Biochemist: The target, a cytosolic protein from Bacillaceae, offers a sheet where hydrophobic side chains lie among charged ones. A binder has to cover the greasy parts without leaving the charges stranded. We begin with two sequences.

Target: MEVGTLKLFARFRNSCETNEGHGDADLRTHYYRANKDTLFVTVEGIIKKRKGTVITDSSKERGEIAADITNPFASFLIATIVTVRPFETAVDFHLSTERFSPLGNYPALKKVILELYEELDKAHTYIGAGKNAE

Starting binder, a helical miniprotein of 81 residues: QELAIELLETLERISEYFEQHGGHMAELVKVYIRKARRLLENAEEQGSPELREEAIRYLADVLKEVERYPAQRRELRELLQ

How do they meet?

Structural biologist: Every structure and every effect on binding here comes from computation rather than experiment. The binder lays helix 2 across the sheet, with Leu28 and Val31 against the target's Ile78, while helix 3 approaches the target's Arg62 and Glu64. Each trial alters the working design, meaning the best so far, and is compared with it. Substitutions always refer to the binder.

Biochemist: How does E45F change affinity for the target?

Structural biologist: It probably lowers it. Neither Glu45 nor the phenylalanine replacing it on helix 2 holds a steady target contact. Elsewhere, binder Arg38 stops packing against target Glu20, and binder Glu65 loses its salt bridge to target Arg62, so the cost may be indirect.

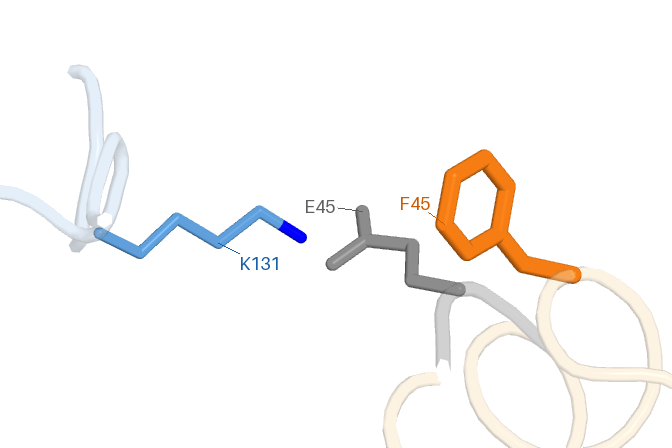
E45F near target Lys131, with the old side chain in gray, the new one in orange and target residues in blue. These views use one predicted model apiece and draw its polar contacts as dashes; the description keeps to bonds found in a majority of the models.

Biochemist: Would you rate Y58K as positive, negative or null for affinity?

Structural biologist: Strongly negative, by prediction. Tyr58, on helix 3, packs against the target's Arg62 and Glu64 and hydrogen-bonds to Glu64. With lysine, the binder cannot be placed reliably. A positive charge might seem to suit the glutamate, but a flexible chain presumably cannot replace the ring's broad surface.

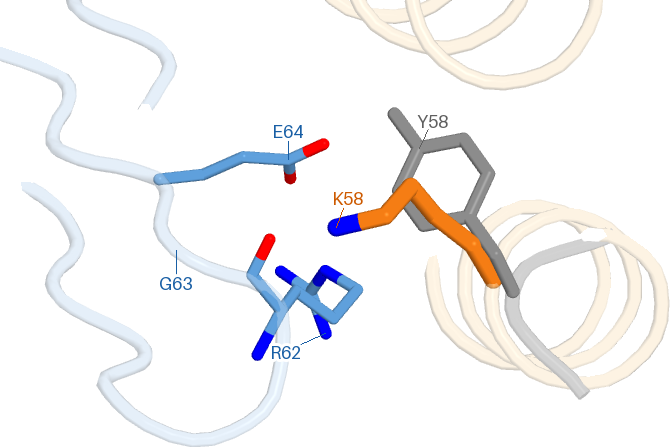
Y58K, overlaid on the earlier pose, with target Arg62, Gly63 and Glu64.

Biochemist: Does the L51A variant outperform the working design?

Structural biologist: No, it is predicted to underperform. Position 51, on helix 3, has no lasting contact with the target as leucine or alanine, so the contacts leave this result unexplained.

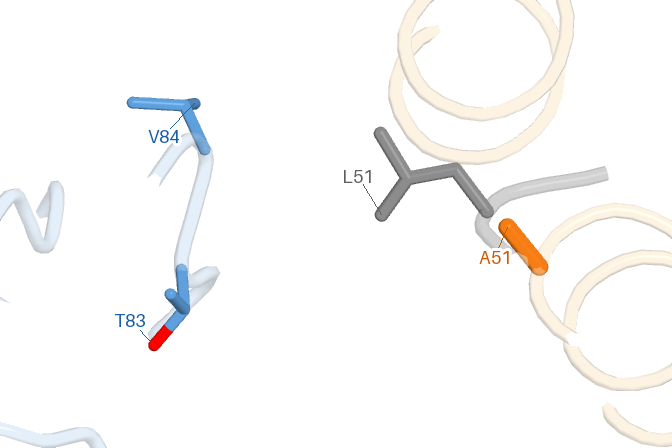
L51A with target Thr83 and Val84.

Biochemist: True or false: K35R+Q46T would cost the binder some binding.

Structural biologist: True, and the predicted loss is large. Both positions are on helix 2. Lys35 packs on the target's Thr80 and Val82, forms a salt bridge with Glu64 and hydrogen-bonds to the Arg62 backbone, while binder Gln46 bonds to the backbone of target Val84. The variant has no trustworthy binding geometry. Arginine may be too bulky, or threonine too short, but this pair cannot tell us which.

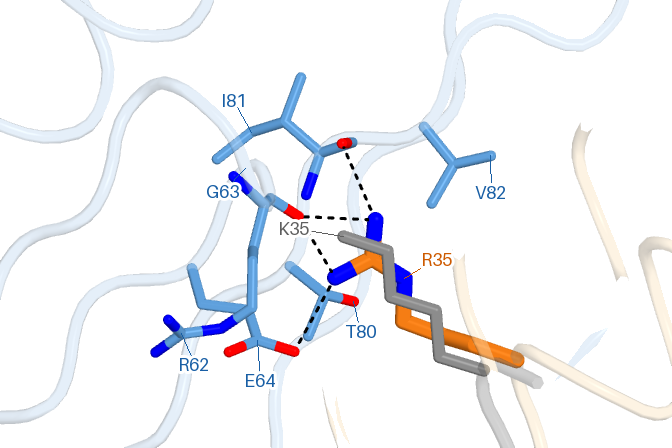
K35R with target Arg62, Glu64, Thr80 and Val82.

Biochemist: How does Y32H+R38K affect the thermodynamic favourability of binding?

Structural biologist: It goes down sharply in the model. On helix 2, Tyr32 rests against target Glu64, and Arg38 makes salt bridges with the target's Glu20 and Asp92 and a hydrogen bond to its Tyr31. The variant's placement is too uncertain to read new contacts. Histidine offers a smaller ring, and lysine lacks the guanidinium group that serves several partners at once; either could matter.

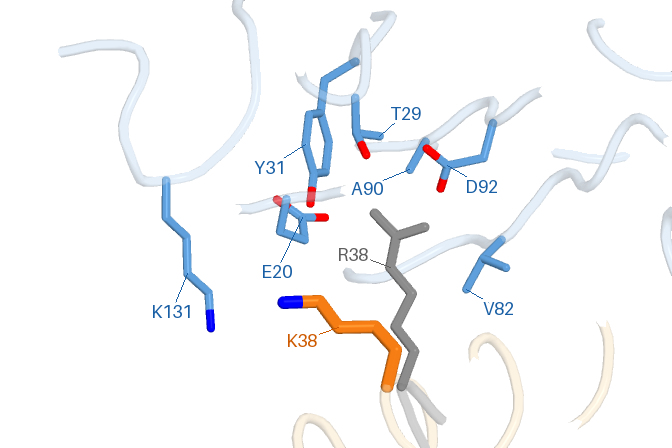
R38K, overlaid on the earlier pose, with target Glu20, Tyr31 and Asp92.

Biochemist: Does E45D favour binding or disfavour it?

Structural biologist: Neither, the prediction suggests. Aspartate, like glutamate, makes no persistent target contact here. Since phenylalanine fares worse, keeping an acidic or polar group may matter more than its length.

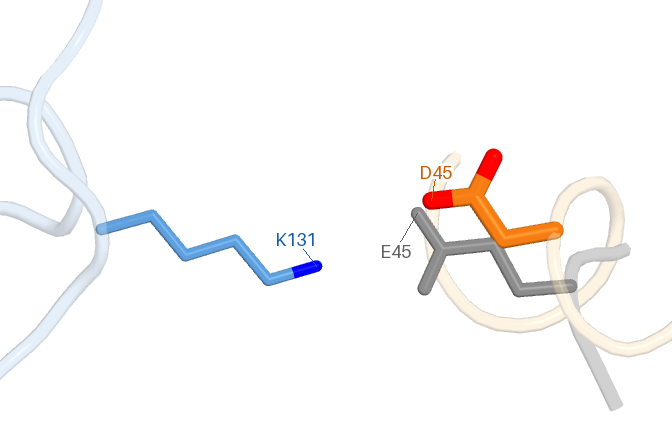
E45D with target Lys131.

Biochemist: What does K35R+Y58N do to affinity?

Structural biologist: It probably lowers it a great deal. Binder Lys35 and Tyr58 both engage the target's Arg62 and Glu64, and with both replaced, no dependable pose emerges. K35R has now appeared in two poor variants, but never alone, and losing the tyrosine ring could be enough to explain this one.

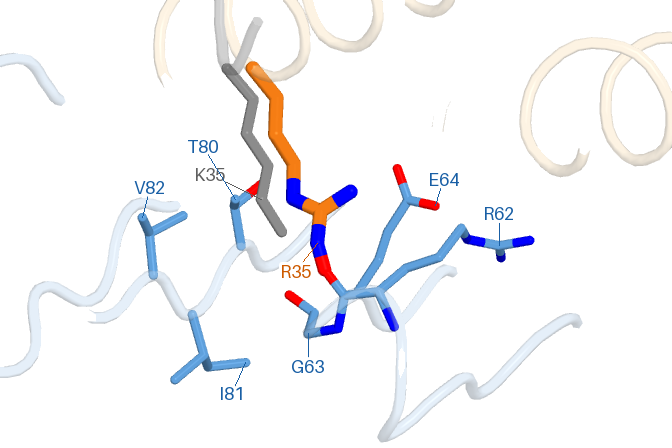
K35R with target Arg62, Gly63, Glu64, Thr80 and Val82.

Biochemist: Is Q46K positive, negative or null?

Structural biologist: Negative, most likely. Gln46 hydrogen-bonds to the backbone of target Val84, whereas lysine finds no regular partner. The binder also loses Arg38's packing on target Glu20 and Glu65's salt bridge to target Arg62. A neutral amide seems better matched to that exposed backbone.

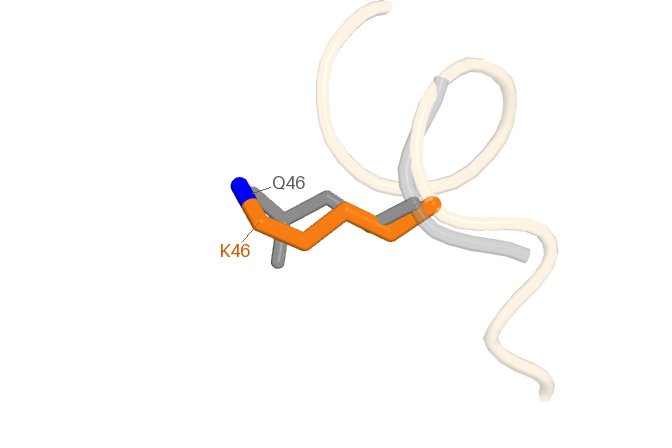
Q46K, with the old binder overlaid on the new pose and no target residue near enough to draw.

Biochemist: Does V62A bind better than the working design?

Structural biologist: No, it is expected to bind less well. The binder's Val62, on helix 3, only grazes the target's Arg62, and alanine falls out of contact. The salt bridge from binder Lys35 to target Glu64 also disappears. A lone methyl group may be too small to support this corner.

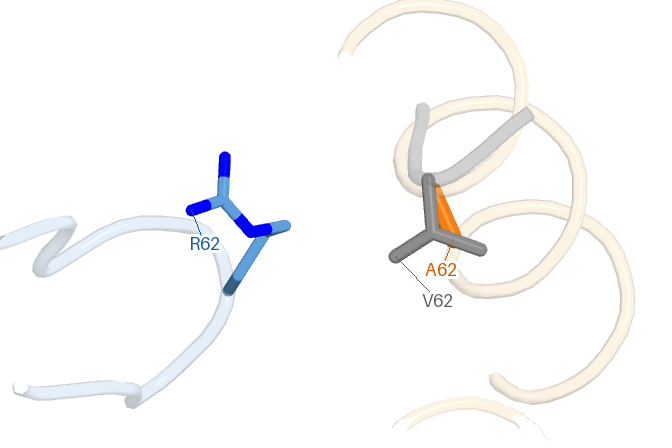
V62A with target Arg62.

Biochemist: True or false: V62T gives up some binding.

Structural biologist: False; it gains a great deal of predicted binding. Threonine keeps valine's branched shape but exchanges a methyl for a hydroxyl, turning a glancing touch into a hydrogen bond with target Arg62. That arginine also gains a salt bridge with binder Asp61 while losing the one with Glu65, and binder Asn42 now bonds to the backbone of target Val84. A polar group of the same size apparently suits the arginine better. V62T enters the working design.

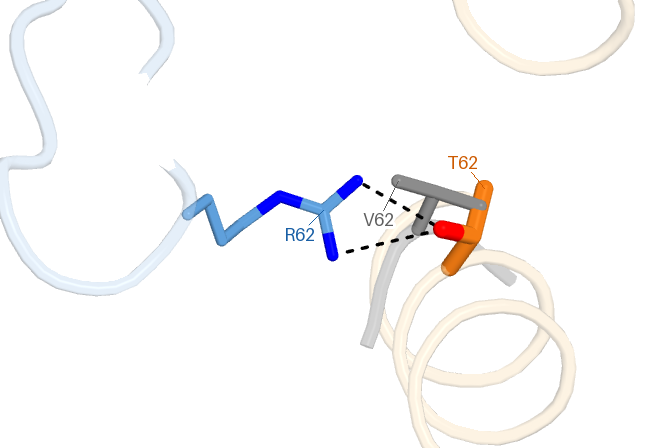
V62T with target Arg62.

Biochemist: How does E65H+L79P affect the favourability of binding?

Structural biologist: It is essentially unaffected in the model. Glu65, on helix 3, no longer has a steady partner, and histidine merely brushes target Arg62. Position 79, on helix 4, has no steady contact as leucine or proline. Proline can disrupt a helix, but might be tolerated so near the chain's end. Neither substitution is kept.

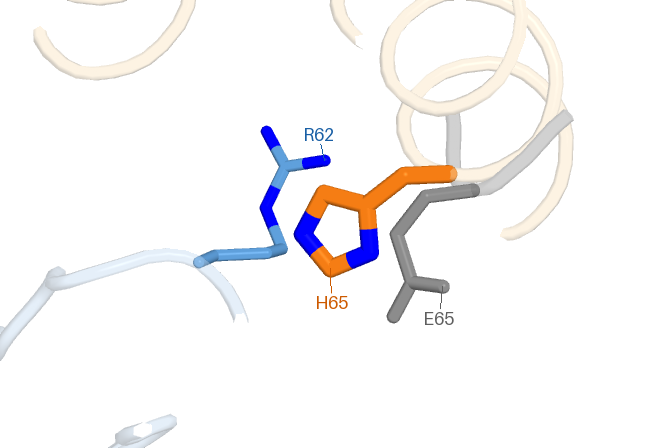
E65H with target Arg62.

Biochemist: Does H24K+R34K favour binding or disfavour it?

Structural biologist: It is predicted to favour it. Both sit on helix 2. Lys24 packs on target Phe76, as histidine does, and adds a salt bridge to target Asp68, so its hydrocarbon stem and charged tip each have a job. Lys34 retains arginine's salt bridge to target Glu17 and restores a hydrogen bond to the target's Thr18 backbone, seen in the starting design. Their shares of the gain cannot be separated, and both join V62T in the working design.

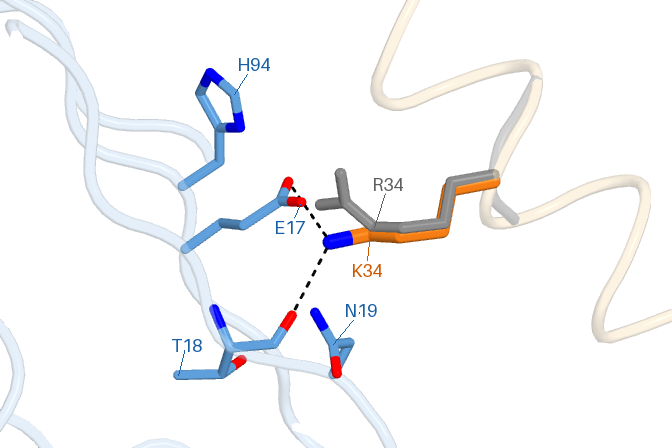
R34K with target Glu17, Thr18, Asn19 and His94.

Biochemist: How does Q46G change affinity?

Structural biologist: It probably lowers it. Glycine has no side chain to bond with the backbone of target Val84, and binder Asn42 lets go of that backbone too. Together with the lysine result, this suggests that glutamine helps secure this end of helix 2.

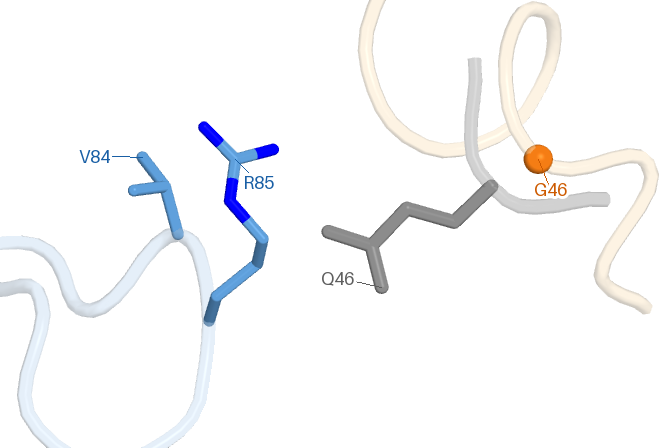
Q46G with target Val84 and Arg85.

Biochemist: How would you rate Y58V?

Structural biologist: Very negative, most likely. Tyrosine packs on target Arg62 and hydrogen-bonds to Glu64, while valine only skims Glu64. Binder Thr62 and Asn42 lose their hydrogen bonds as well. New contacts appear, from binder Leu39, Gln46 and Glu54 to target Val82, Arg85 and Lys36 respectively, but they do not compensate. With lysine also faring badly, the position seems to need tyrosine's combination of ring, reach and hydroxyl.

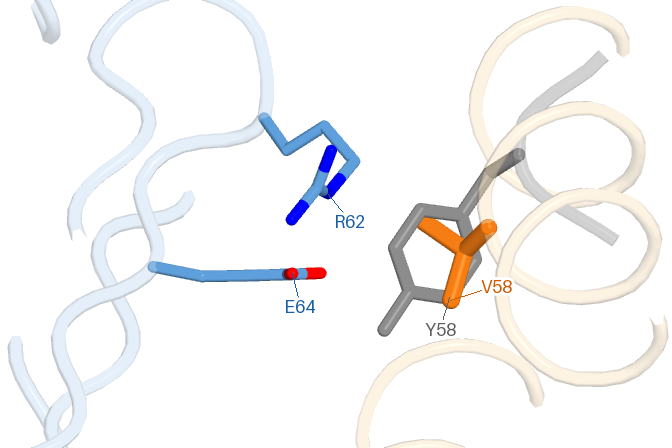
Y58V with target Arg62 and Glu64.

Biochemist: Does E65H on its own outperform the working design?

Structural biologist: No, they are predicted to perform alike. Glutamate makes marginal contact with target Arg62 and histidine packs against it, yet the closer contact brings no clear benefit, perhaps because that arginine is already well served. Glu65 stays.

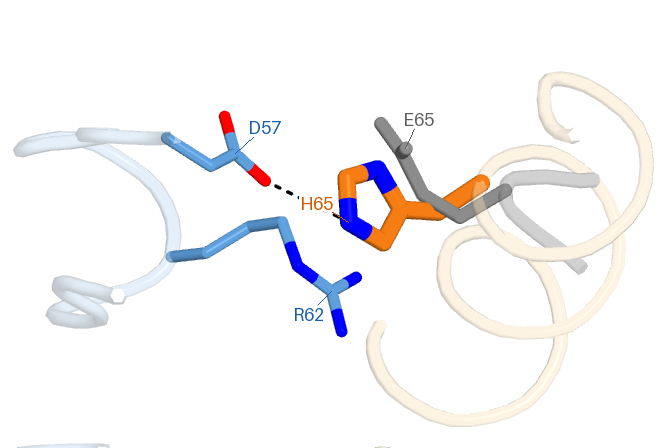
E65H with target Asp57 and Arg62.

Biochemist: True or false: Y32N+D61Q would cost binding.

Structural biologist: True, a lot is lost in the prediction. Binder Asn32 replaces tyrosine's packing on target Glu64 with hydrogen bonds to Arg62 and Glu64. On helix 3, Gln61 trades aspartate's salt bridge with target Arg62 for a hydrogen bond and packing. Binder Lys35 gains a bond to the target's Gly63 backbone but loses its Glu64 salt bridge, and Asn42 releases target Val84. The new hydrogen bonds seem poor compensation for a ring and charge pairing, though neither substitution can be blamed alone.

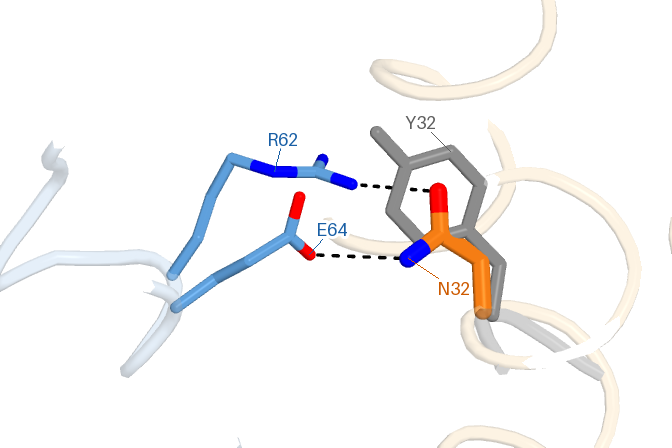
Y32N with target Arg62 and Glu64.

Biochemist: What happens to the favourability of binding with I5Q?

Structural biologist: It is computed to stay about the same. Position 5 lies on helix 1, where neither isoleucine nor glutamine engages the target, so Ile5 remains.

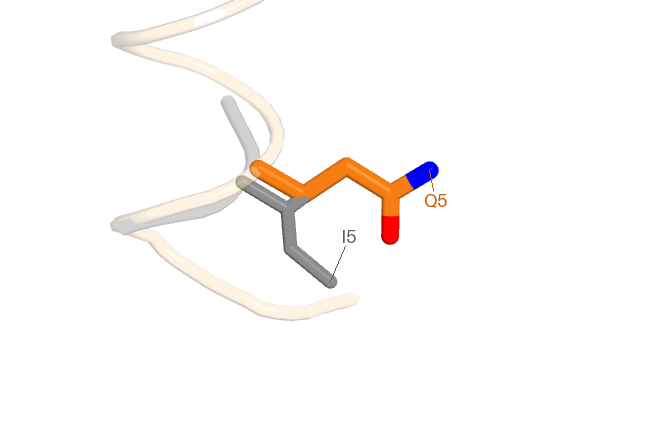
I5Q, with no target residue near enough to draw.

Biochemist: Which design comes out best overall?

Structural biologist: The one carrying H24K+R34K+V62T. It is predicted to bind far better than the starting design, and its interface is modelled with confidence.

Its sequence is: QELAIELLETLERISEYFEQHGGKMAELVKVYIKKARRLLENAEEQGSPELREEAIRYLADTLKEVERYPAQRRELRELLQ

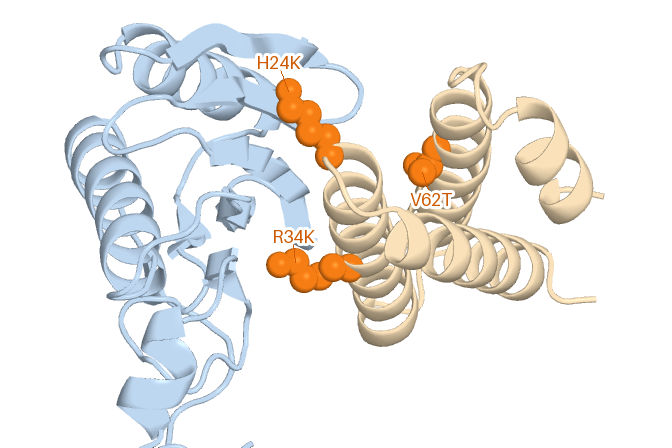
The final complex, with the target in pale blue, the binder in pale orange and side chains that differ from the start as orange spheres.

Biochemist: What does this target want from a binder?

Structural biologist: The predictions favour a hydrophobic centre ringed by well-matched polar groups. Binder Leu28 and Val31 cover the target's Phe76, Ile78 and His94, with binder Glu27 hydrogen-bonding to that histidine, although no trial varies these positions. Long, positive side chains on helix 2 meet the target's acids: Lys24 with Asp68, Lys34 with Glu17, Lys35 with Glu64 and Arg38 with Glu20. Further along, the binder's Asn42 and Gln46 amides hold the target's Val84 backbone, and binder Glu45 now pairs with target Lys131.

The clearest preferences surround the target's Arg62 and Glu64. There the models favour tyrosine at binder position 58 and threonine's small, branched, polar side chain at 62, accompanied by Tyr32 and an acidic Asp61. Binder positions 5, 65 and 79 appear tolerant of the substitutions tried.

The predictions argue against replacing Tyr58 or Gln46, trimming position 51 or 62 to alanine, and putting phenylalanine at 45. They also suggest caution over swapping lysine and arginine at 35 or 38, or altering Tyr32 or Asp61, though that evidence comes only from paired substitutions.